Substitutions in a minibinder against a Pseudobutyrivibrio ruminis toxin

The target is a toxin from Pseudobutyrivibrio ruminis, and the chain used here may be one domain of the full protein.

Target sequence: MNIKLTERDVLQFLKRLNAIINAKDFNLDDNFILIKNSKEPIEFSTPYTLIDLEYDVDDVVRELSSLRVSDFSEARLDADDPNPPILMIFGKKINDREIYIKIKNRESDDLHQVICVSFHYSQWEMMYPYKN

The binder is an 82-residue helical miniprotein.

Starting sequence: QKAFIKRQLELLLEAIDQANDDSKKAKVHLARKAIKRIKKYASDGGISDESVESMKKVEALLKEGKLDEAEPLLKDLMKKIQ

Modelled complex:
Amino acid sequence: MNIKLTERDVLQFLKRLNAIINAKDFNLDDNFILIKNSKEPIEFSTPYTLIDLEYDVDDVVRELSSLRVSDFSEARLDADDPNPPILMIFGKKINDREIYIKIKNRESDDLHQVICVSFHYSQWEMMYPYKN
Amino acid sequence: QKAFIKRQLELLLEAIDQANDDSKKAKVHLARKAIKRIKKYASDGGISDESVESMKKVEALLKEGKLDEAEPLLKDLMKKIQ
């Protein structure tokens, strides 16, 4: 299910994402979640991609912090977890391969998290409505 | 260094546990890449000699394509890295 977001909506999401990552009390154990299981073939899975790129978790966080509105692809409803209900999908080239990035921010009064649902080589060509 | 090795082993085991008959070559390739990198970090200290020998045994099995034999050793290694 596709959700229409404006460039401004994407920008506000990225501003909030970076506020979480750049907070003085940010740490990987409490404020970052990487989902490792997936339904994709192994070569397009997050664990495979990270090992192949020679990335650790902090490299993933660094890549997320550099996302731009032009990297935005689409928004979808999260069929598995409605809190929050919207998944933000971005694409980014790393080593000449397109990386499919699916993220959401989960925030409550006392906890702020970035949840990376996917960080893997893209199987298909991605569309970028705000590129340029 | 123990945290890095532990995270890499977790990633590898997640990748290997996915069911796909076409994926054995990809799993062996990936496991060889991961174990080579883990061994490099283990030589920097903080890892027991027993665990280093286990890493060498895993690497030898993977060079022969013996994923079925390597996987239990990878699981044991994961438990032993404190």

The site on the target centres on a helical stretch carrying P47, Y48, L50, I51 and D52. The loop before it contributes K36, N37, P41, I42 and E43, and the loop after it contributes E54, Y55 and D56. The starting binder lays its first two helices across this surface. Its L11, L12, L30 and A34 surround target I51, while its R7 and K33 form salt bridges with target D56 and D52, respectively.

All structures and effects below come from comparing computed models, and none is measured. Each variant is made from, and compared with, the parent sequence, meaning the best design up to that point.

1. A15→V improves predicted binding. In the binder's first helix, A15 only grazes target I42, P47 and Y48, whereas valine rests against all three. The added methyl groups probably fill a hydrophobic gap that alanine leaves open. Binder R7, Q18 and L30 also pick up contacts with target V57, I42 and D52, respectively. V15 enters the parent sequence.

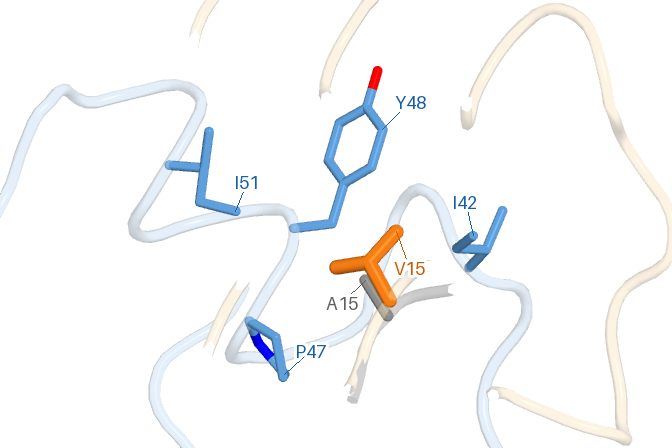
A15→V beside target I42, P47, Y48 and I51, with the old side chain in gray, the new one in orange and target residues in blue. Throughout, dashed lines are the polar contacts of just the one model drawn; the text goes by what most predictions agree on, which may be fewer bonds.

2. With Q8→Y/Q18→K, predicted binding is essentially unchanged. Y8, in the binder's first helix, keeps the glutamine's hydrogen bond to the backbone of target Y55 and adds side-chain contact with I51 and Y55. K18, in the following loop, stays against target I42 and donates hydrogen bonds to the backbone of S38 and E40. Meanwhile binder R7 loses its packing against target D56 and V57, so gains and losses may cancel. The parent sequence is kept.

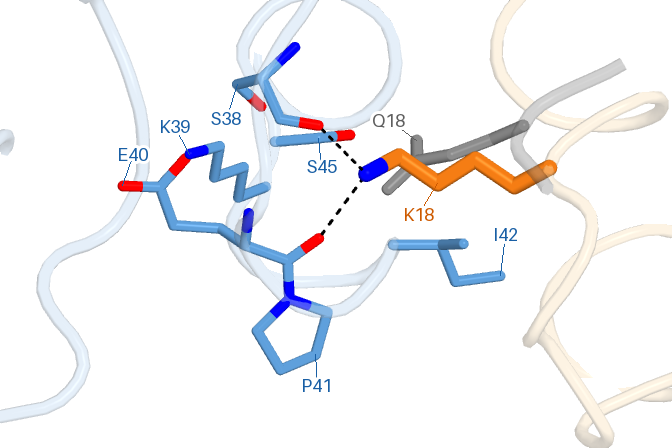
Q18→K and the target loop from S38 to I42, with S45 nearby.

3. Q18→A reduces predicted binding. Alanine in this binder loop still touches target I42, as glutamine does, and the change elsewhere is that binder R7 no longer lies against target D56. That contact also disappears in variant 2 without a net penalty, so the contacts do not explain the drop well. The substitution is not adopted here.

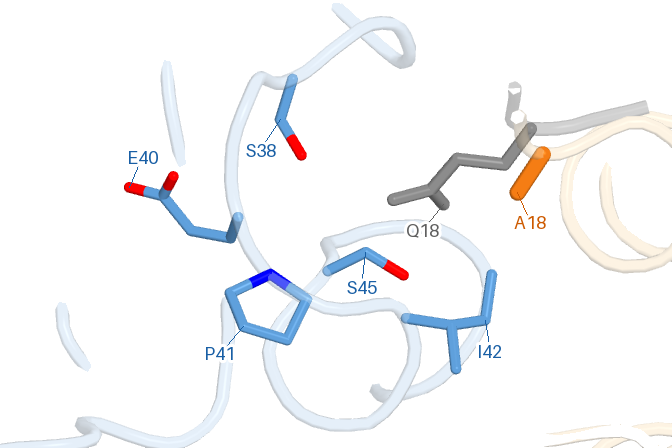
Q18→A near target S38, E40, P41, I42 and S45.

4. Predicted binding is reduced by K33→R. In the binder's second helix, K33 forms a salt bridge with target D52, hydrogen-bonds to its backbone and lies against both D52 and E54. Arginine keeps the two polar links and adds a salt bridge to E54, but gives up the close packing. The slimmer lysine may fit this acidic patch better, and an extra exposed charge pair need not compensate. K33 stays.

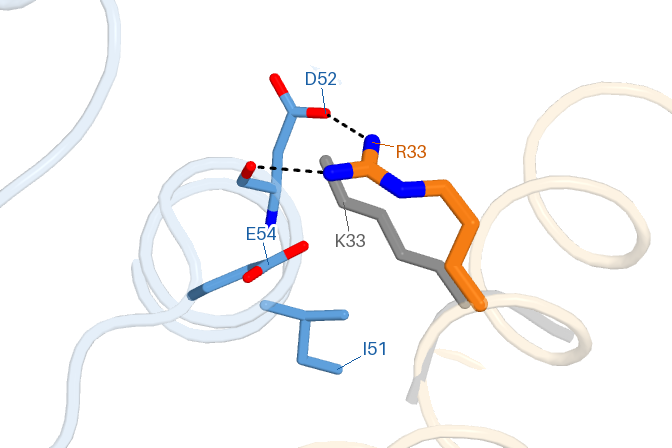
K33→R facing target I51, D52 and E54.

5. V15→I/A26→N brings a large reduction in predicted binding. I15 reaches the same target residues as valine (I42, P47 and Y48), while N26, in the binder's second helix, loses the alanine's contact with target E43. The binder also settles in a different position: its L12 and L30 leave target I51, L30 moves toward I42 and E43, and K27 pairs with E43. Extra bulk at either position could be displacing it, but the two effects cannot be separated. Neither substitution is kept.

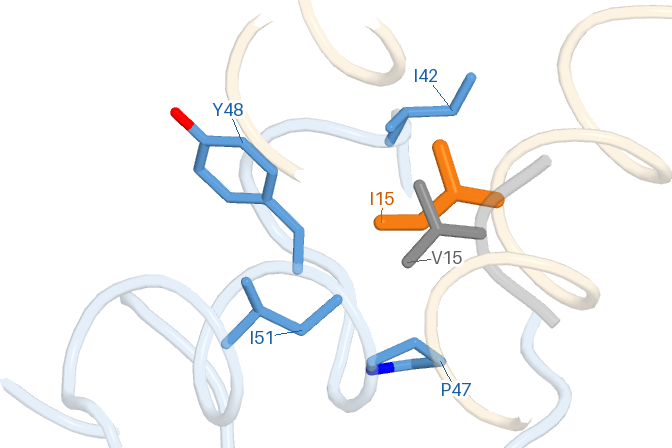
V15→I among target I42, P47, Y48 and I51.

6. For R7→K/V15→P, predicted binding is greatly reduced, and the binder can no longer be placed reliably on the target. In the parent sequence, R7 forms a salt bridge with target D56 and touches V57, while V15 covers the I42, P47 and Y48 patch. Lysine preserves the charge, but proline lacks the backbone NH that a helix needs for hydrogen bonding. Distortion of the first helix is a plausible cause, though proline is not tested alone. The variant is discarded.

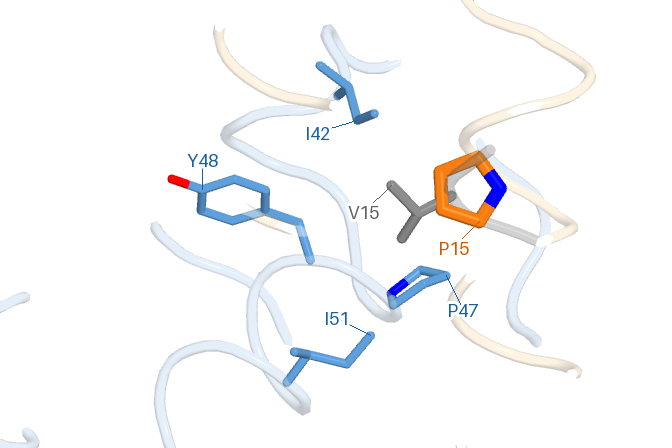
V15→P with target I42, P47, Y48 and I51.

7. L11→N/E14→M improves predicted binding. Both positions lie in the binder's first helix. N11 gives up the leucine's contact with target L50, keeps K36, P47 and I51, and adds a hydrogen bond to K36. M14 touches target K36 and P47, as glutamate does, and extends to N37. An amide may suit this border between a lysine and a hydrophobic patch, and methionine can lie along the lysine's aliphatic stem, but the gain belongs to the pair. It comes despite binder Q8 losing its hydrogen bond to the target Y55 backbone. Both substitutions join the parent sequence.

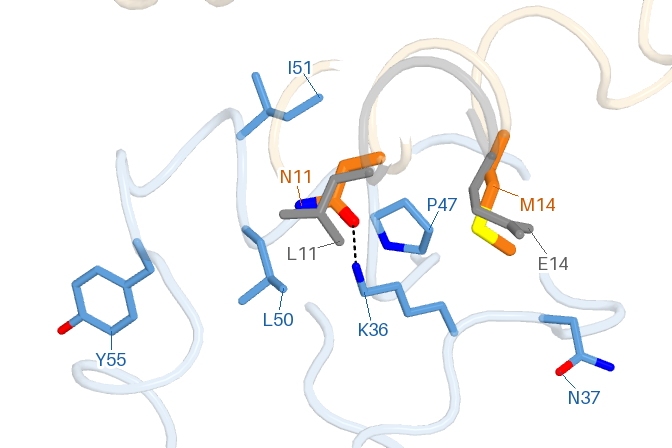
L11→N/E14→M near target K36, N37, P47, L50, I51 and Y55.

8. A large reduction in predicted binding follows L12→K/L30→Q, and no dependable complex emerges. In the parent sequence, L12 from the first helix and L30 from the second both touch target I51, and L30 also meets Y48 and D52. Charged and polar replacements probably cover this hydrophobic centre poorly, and may also loosen the packing between the binder's helices. Both leucines are retained.

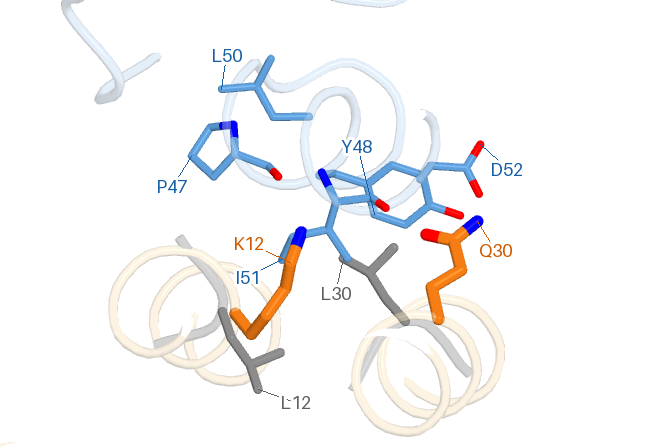
L12→K/L30→Q, overlaid on the parent's pose, with target P47, Y48, L50, I51 and D52.

9. R7→T/E10→Q sharply reduces predicted binding. The parent's first helix makes two salt bridges here, R7 to target D56 and E10 to target K36, and R7 also touches V57. The neutral replacements make neither bridge and only brush K36, while binder A34 loses contact with target I51. Removing both complementary charges likely costs this helix its anchoring, although their separate shares are unknown. The parent sequence stands.

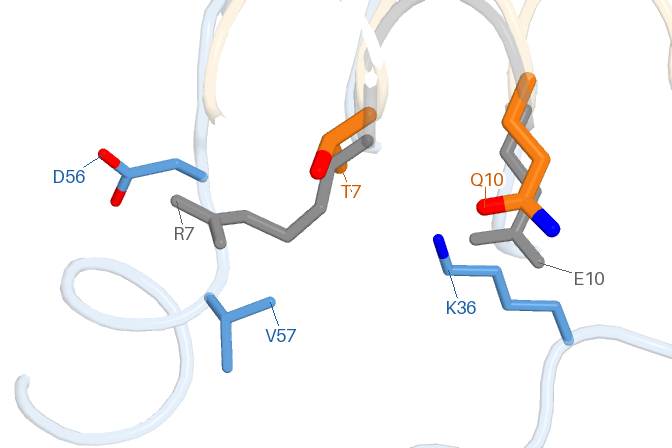
R7→T/E10→Q with target K36, D56 and V57.

10. Under Q8→R/K27→E, predicted binding is reduced. Binder position 8 makes only glancing contact as either residue. E27, in the second helix, still lies against target I42, but puts a negative charge near target E43, which is probably unfavorable. Binder K33 and R37 gain salt bridges to target E54, yet packing is lost between binder L12 and target I51, A26 and E43, and K33 and D52. The pair is not carried forward.

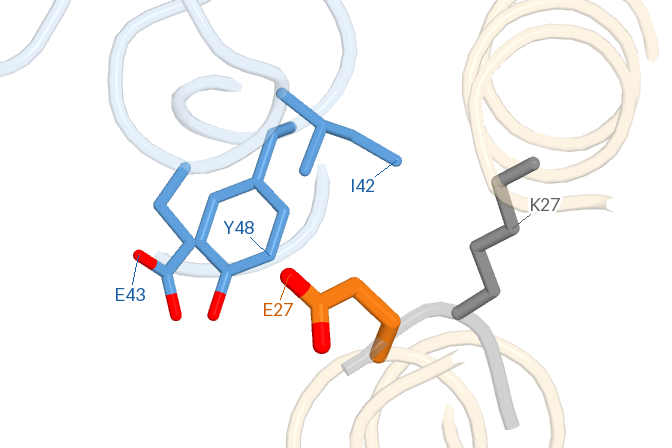
K27→E near target I42, E43 and Y48.

11. Predicted binding is improved with Q18→A/A34→L. In the binder's loop, A18 loses the glutamine's hydrogen bond to the target E40 backbone and most of its contact with I42. In the second helix, L34 meets target I51 as alanine does, but with a larger hydrophobic side chain. Binder Q8 now touches target I51 and hydrogen-bonds to the L50 backbone, and binder F4 reaches target E54. Lost are the salt bridge from binder E10 to target K36, and the contacts of binder L12 with I51 and K33 with E54. Since Q18→A alone is unfavorable in variant 3, leucine is the likelier source of the gain, but the parent has changed since then and L34 is not tested alone. Both substitutions are adopted.

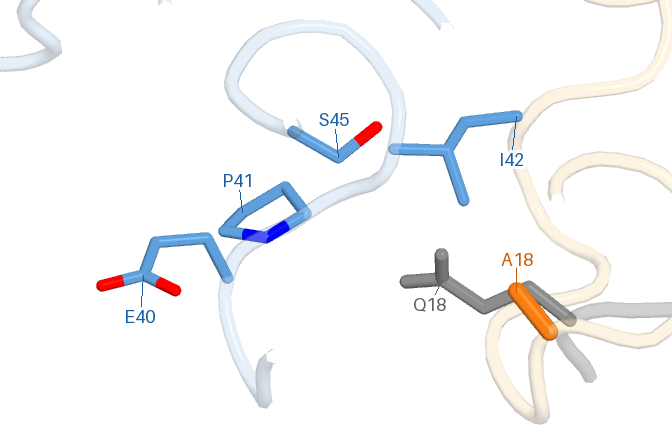
Q18→A alongside target E40, P41, I42 and S45.

12. K27→H greatly reduces predicted binding, leaving the binder's placement uncertain. The parent's K27 lies against target I42, with the acidic E43 nearby. Histidine is shorter, more rigid and mostly neutral, so it may reproduce neither the lysine's flexible hydrocarbon stem nor its charge. One lost contact does not fully account for so large an effect. K27 is retained.

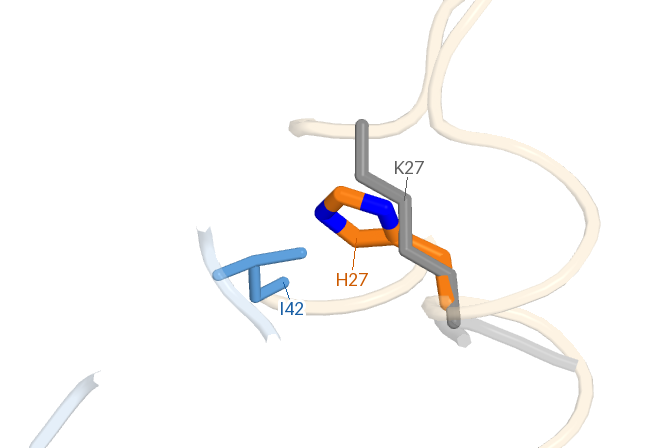
K27→H next to target I42.

13. E71→K leaves predicted binding about the same. The position is in the binder's fourth helix, and neither side chain makes lasting contact with the target. Reversing a charge this far from the site appears to matter little. The parent sequence keeps E71.

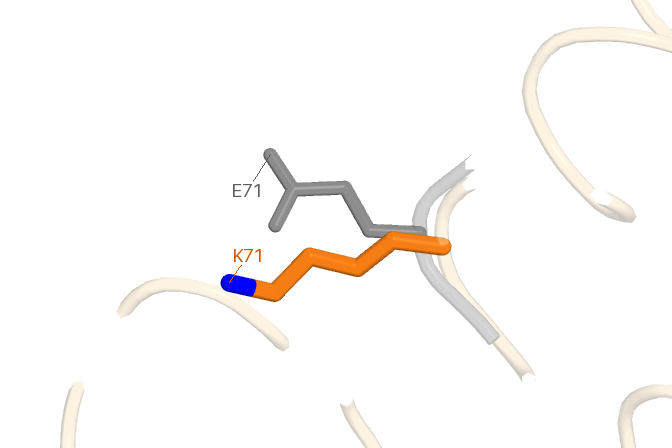
E71→K, with no target residue close enough to be drawn.

14. Predicted binding is strongly reduced by F4→Q/N11→W. Near the start of the binder's first helix, Q4 keeps the phenylalanine's contact with target D56 but loses E54. W11 spreads over target K36, P47, L50, I51, D56 and V57, at the cost of the asparagine's hydrogen bond to K36. Binder Q8 switches its hydrogen bond from the target L50 backbone to that of Y55, and binder A26 leaves target I42. The bulky ring may wedge the helix out of its preferred position, though the loss of F4 could matter too. Neither substitution is kept.

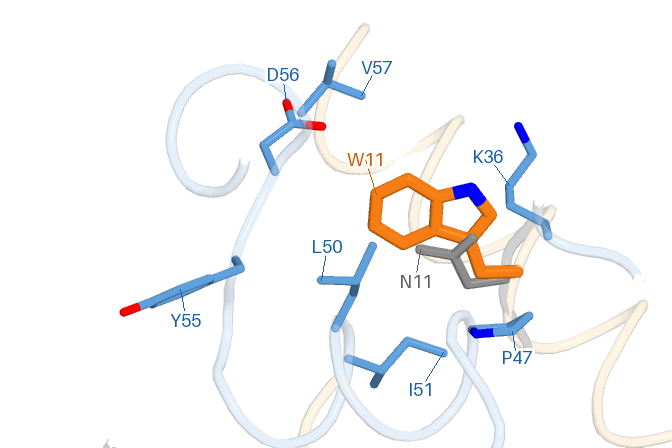
N11→W among target K36, P47, L50, I51, Y55, D56 and V57.

15. H29→V reduces predicted binding by a wide margin, and the model finds no convincing way to seat the binder. In the parent's second helix, H29 hydrogen-bonds to target D52. Valine cannot make that bond, and its branched side chain is less favorable in a helix. This single substitution suggests that D52 benefits from a polar partner at this position. H29 stays.

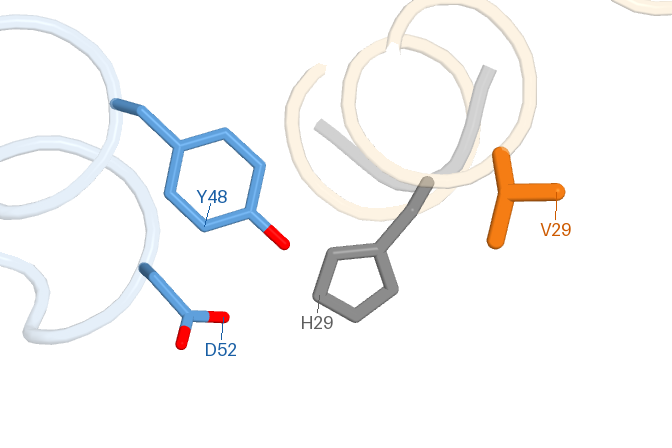
H29→V, overlaid on the parent's pose, with target Y48 and D52.

16. With K27→N/L34→D, predicted binding is again greatly reduced, and the binding arrangement becomes unreliable. The parent's K27 and L34 lie against target I42 and I51, respectively. Both replacements are short and polar, and aspartate would bring a negative charge to a hydrophobic residue flanked by acidic ones. Either could be responsible, especially as changing K27 alone is enough to unsettle variant 12. The variant is dropped.

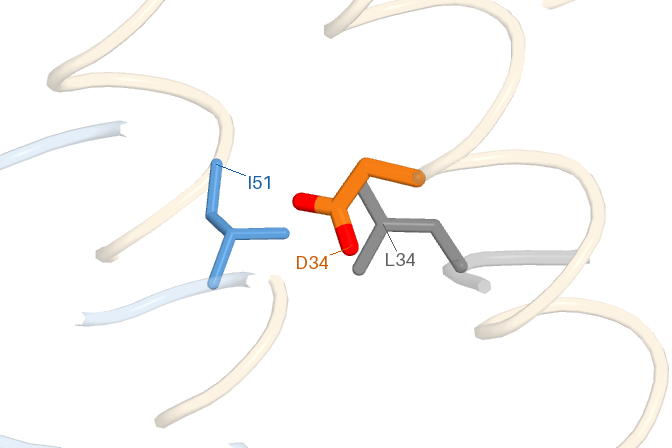
L34→D beside target I51.

17. N20→S/L30→Y causes a large reduction in predicted binding. Binder loop position 20 only skims the target before and after. L30 covers target Y48, I51 and D52, whereas tyrosine keeps only Y48 of these and turns toward I42 and E43, hydrogen-bonding to the latter. Binder D22 gains contacts with target I42, and binder L34 with Y48, but A26 leaves I42 and E43, and H29 loses its bond to D52. The ring may be too large for the leucine's place, pushing the second helix out of register, although the serine's role is not isolated. The parent sequence is kept.

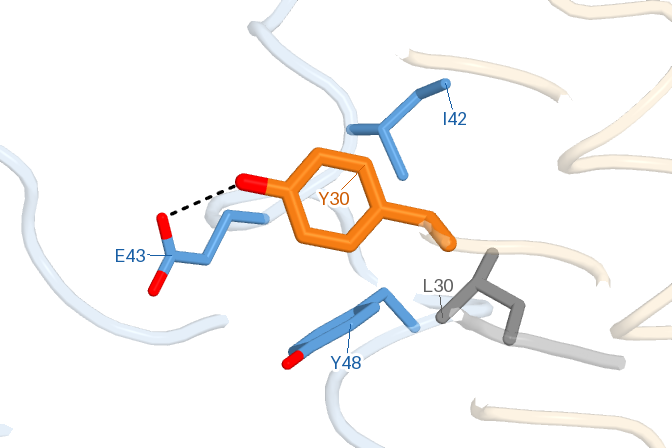
N20→S/L30→Y, shown at position 30 with target I42, E43 and Y48 and the parent overlaid on the variant's pose.

18. M14→E/L67→N has no clear effect on predicted binding. The restored glutamate in the binder's first helix keeps contact with target P47 but not K36, and position 67, in the fourth helix, stays away from the target. Binder N11 and D21 gain contacts with target L50 and P41, respectively, while binder L30 loses D52. Methionine thus seems dispensable in this background, which hints that N11 matters more in variant 7. The parent sequence is left as it is.

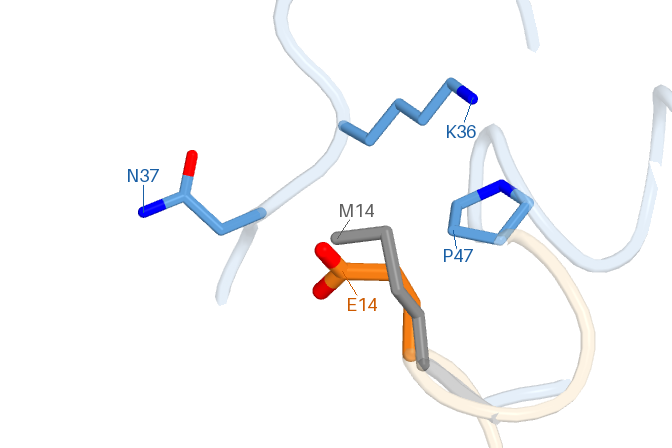
M14→E near target K36, N37 and P47.

The best design is variant 11, which carries L11→N/E14→M/A15→V/Q18→A/A34→L relative to the start. Its predicted binding is greatly improved over the starting sequence, and its interface is modelled with confidence.

Final sequence: QKAFIKRQLENLLMVIDAANDDSKKAKVHLARKLIKRIKKYASDGGISDESVESMKKVEALLKEGKLDEAEPLLKDLMKKIQ

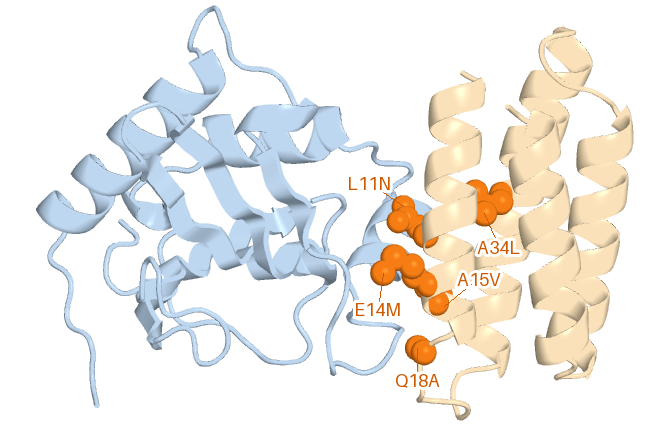
The final complex, with the target in pale blue, the binder in pale orange and the side chains that differ from the start as orange spheres.

The predictions favor a binder that covers the target's hydrophobic centre with moderately sized aliphatic side chains. Valine at binder position 15, against target I42, P47 and Y48, is the one gain traced to a single substitution. Leucines at binder positions 30 and 34 cover target I51, while A26 and the stem of K27 lie against target I42.

Around that centre, the predictions favor matched polar partners. Binder H29 and K33 engage target D52, and the one single substitution tested at each position reduces predicted binding. Binder R7 pairs with target D56, R37 with E54, and N11 hydrogen-bonds to K36, though the evidence for these comes from paired substitutions or the modelled contacts alone. Binder positions 14, 67 and 71 appear more tolerant.

The changes to avoid, most of them seen only in pairs, are proline in the first helix, polar or charged residues in place of the leucines around target I51, large aromatic rings at binder positions 11 and 30, and replacement of binder K27, including with an acid near target E43. Extra contacts or salt bridges do not by themselves improve predicted binding, and they often come at the expense of existing packing.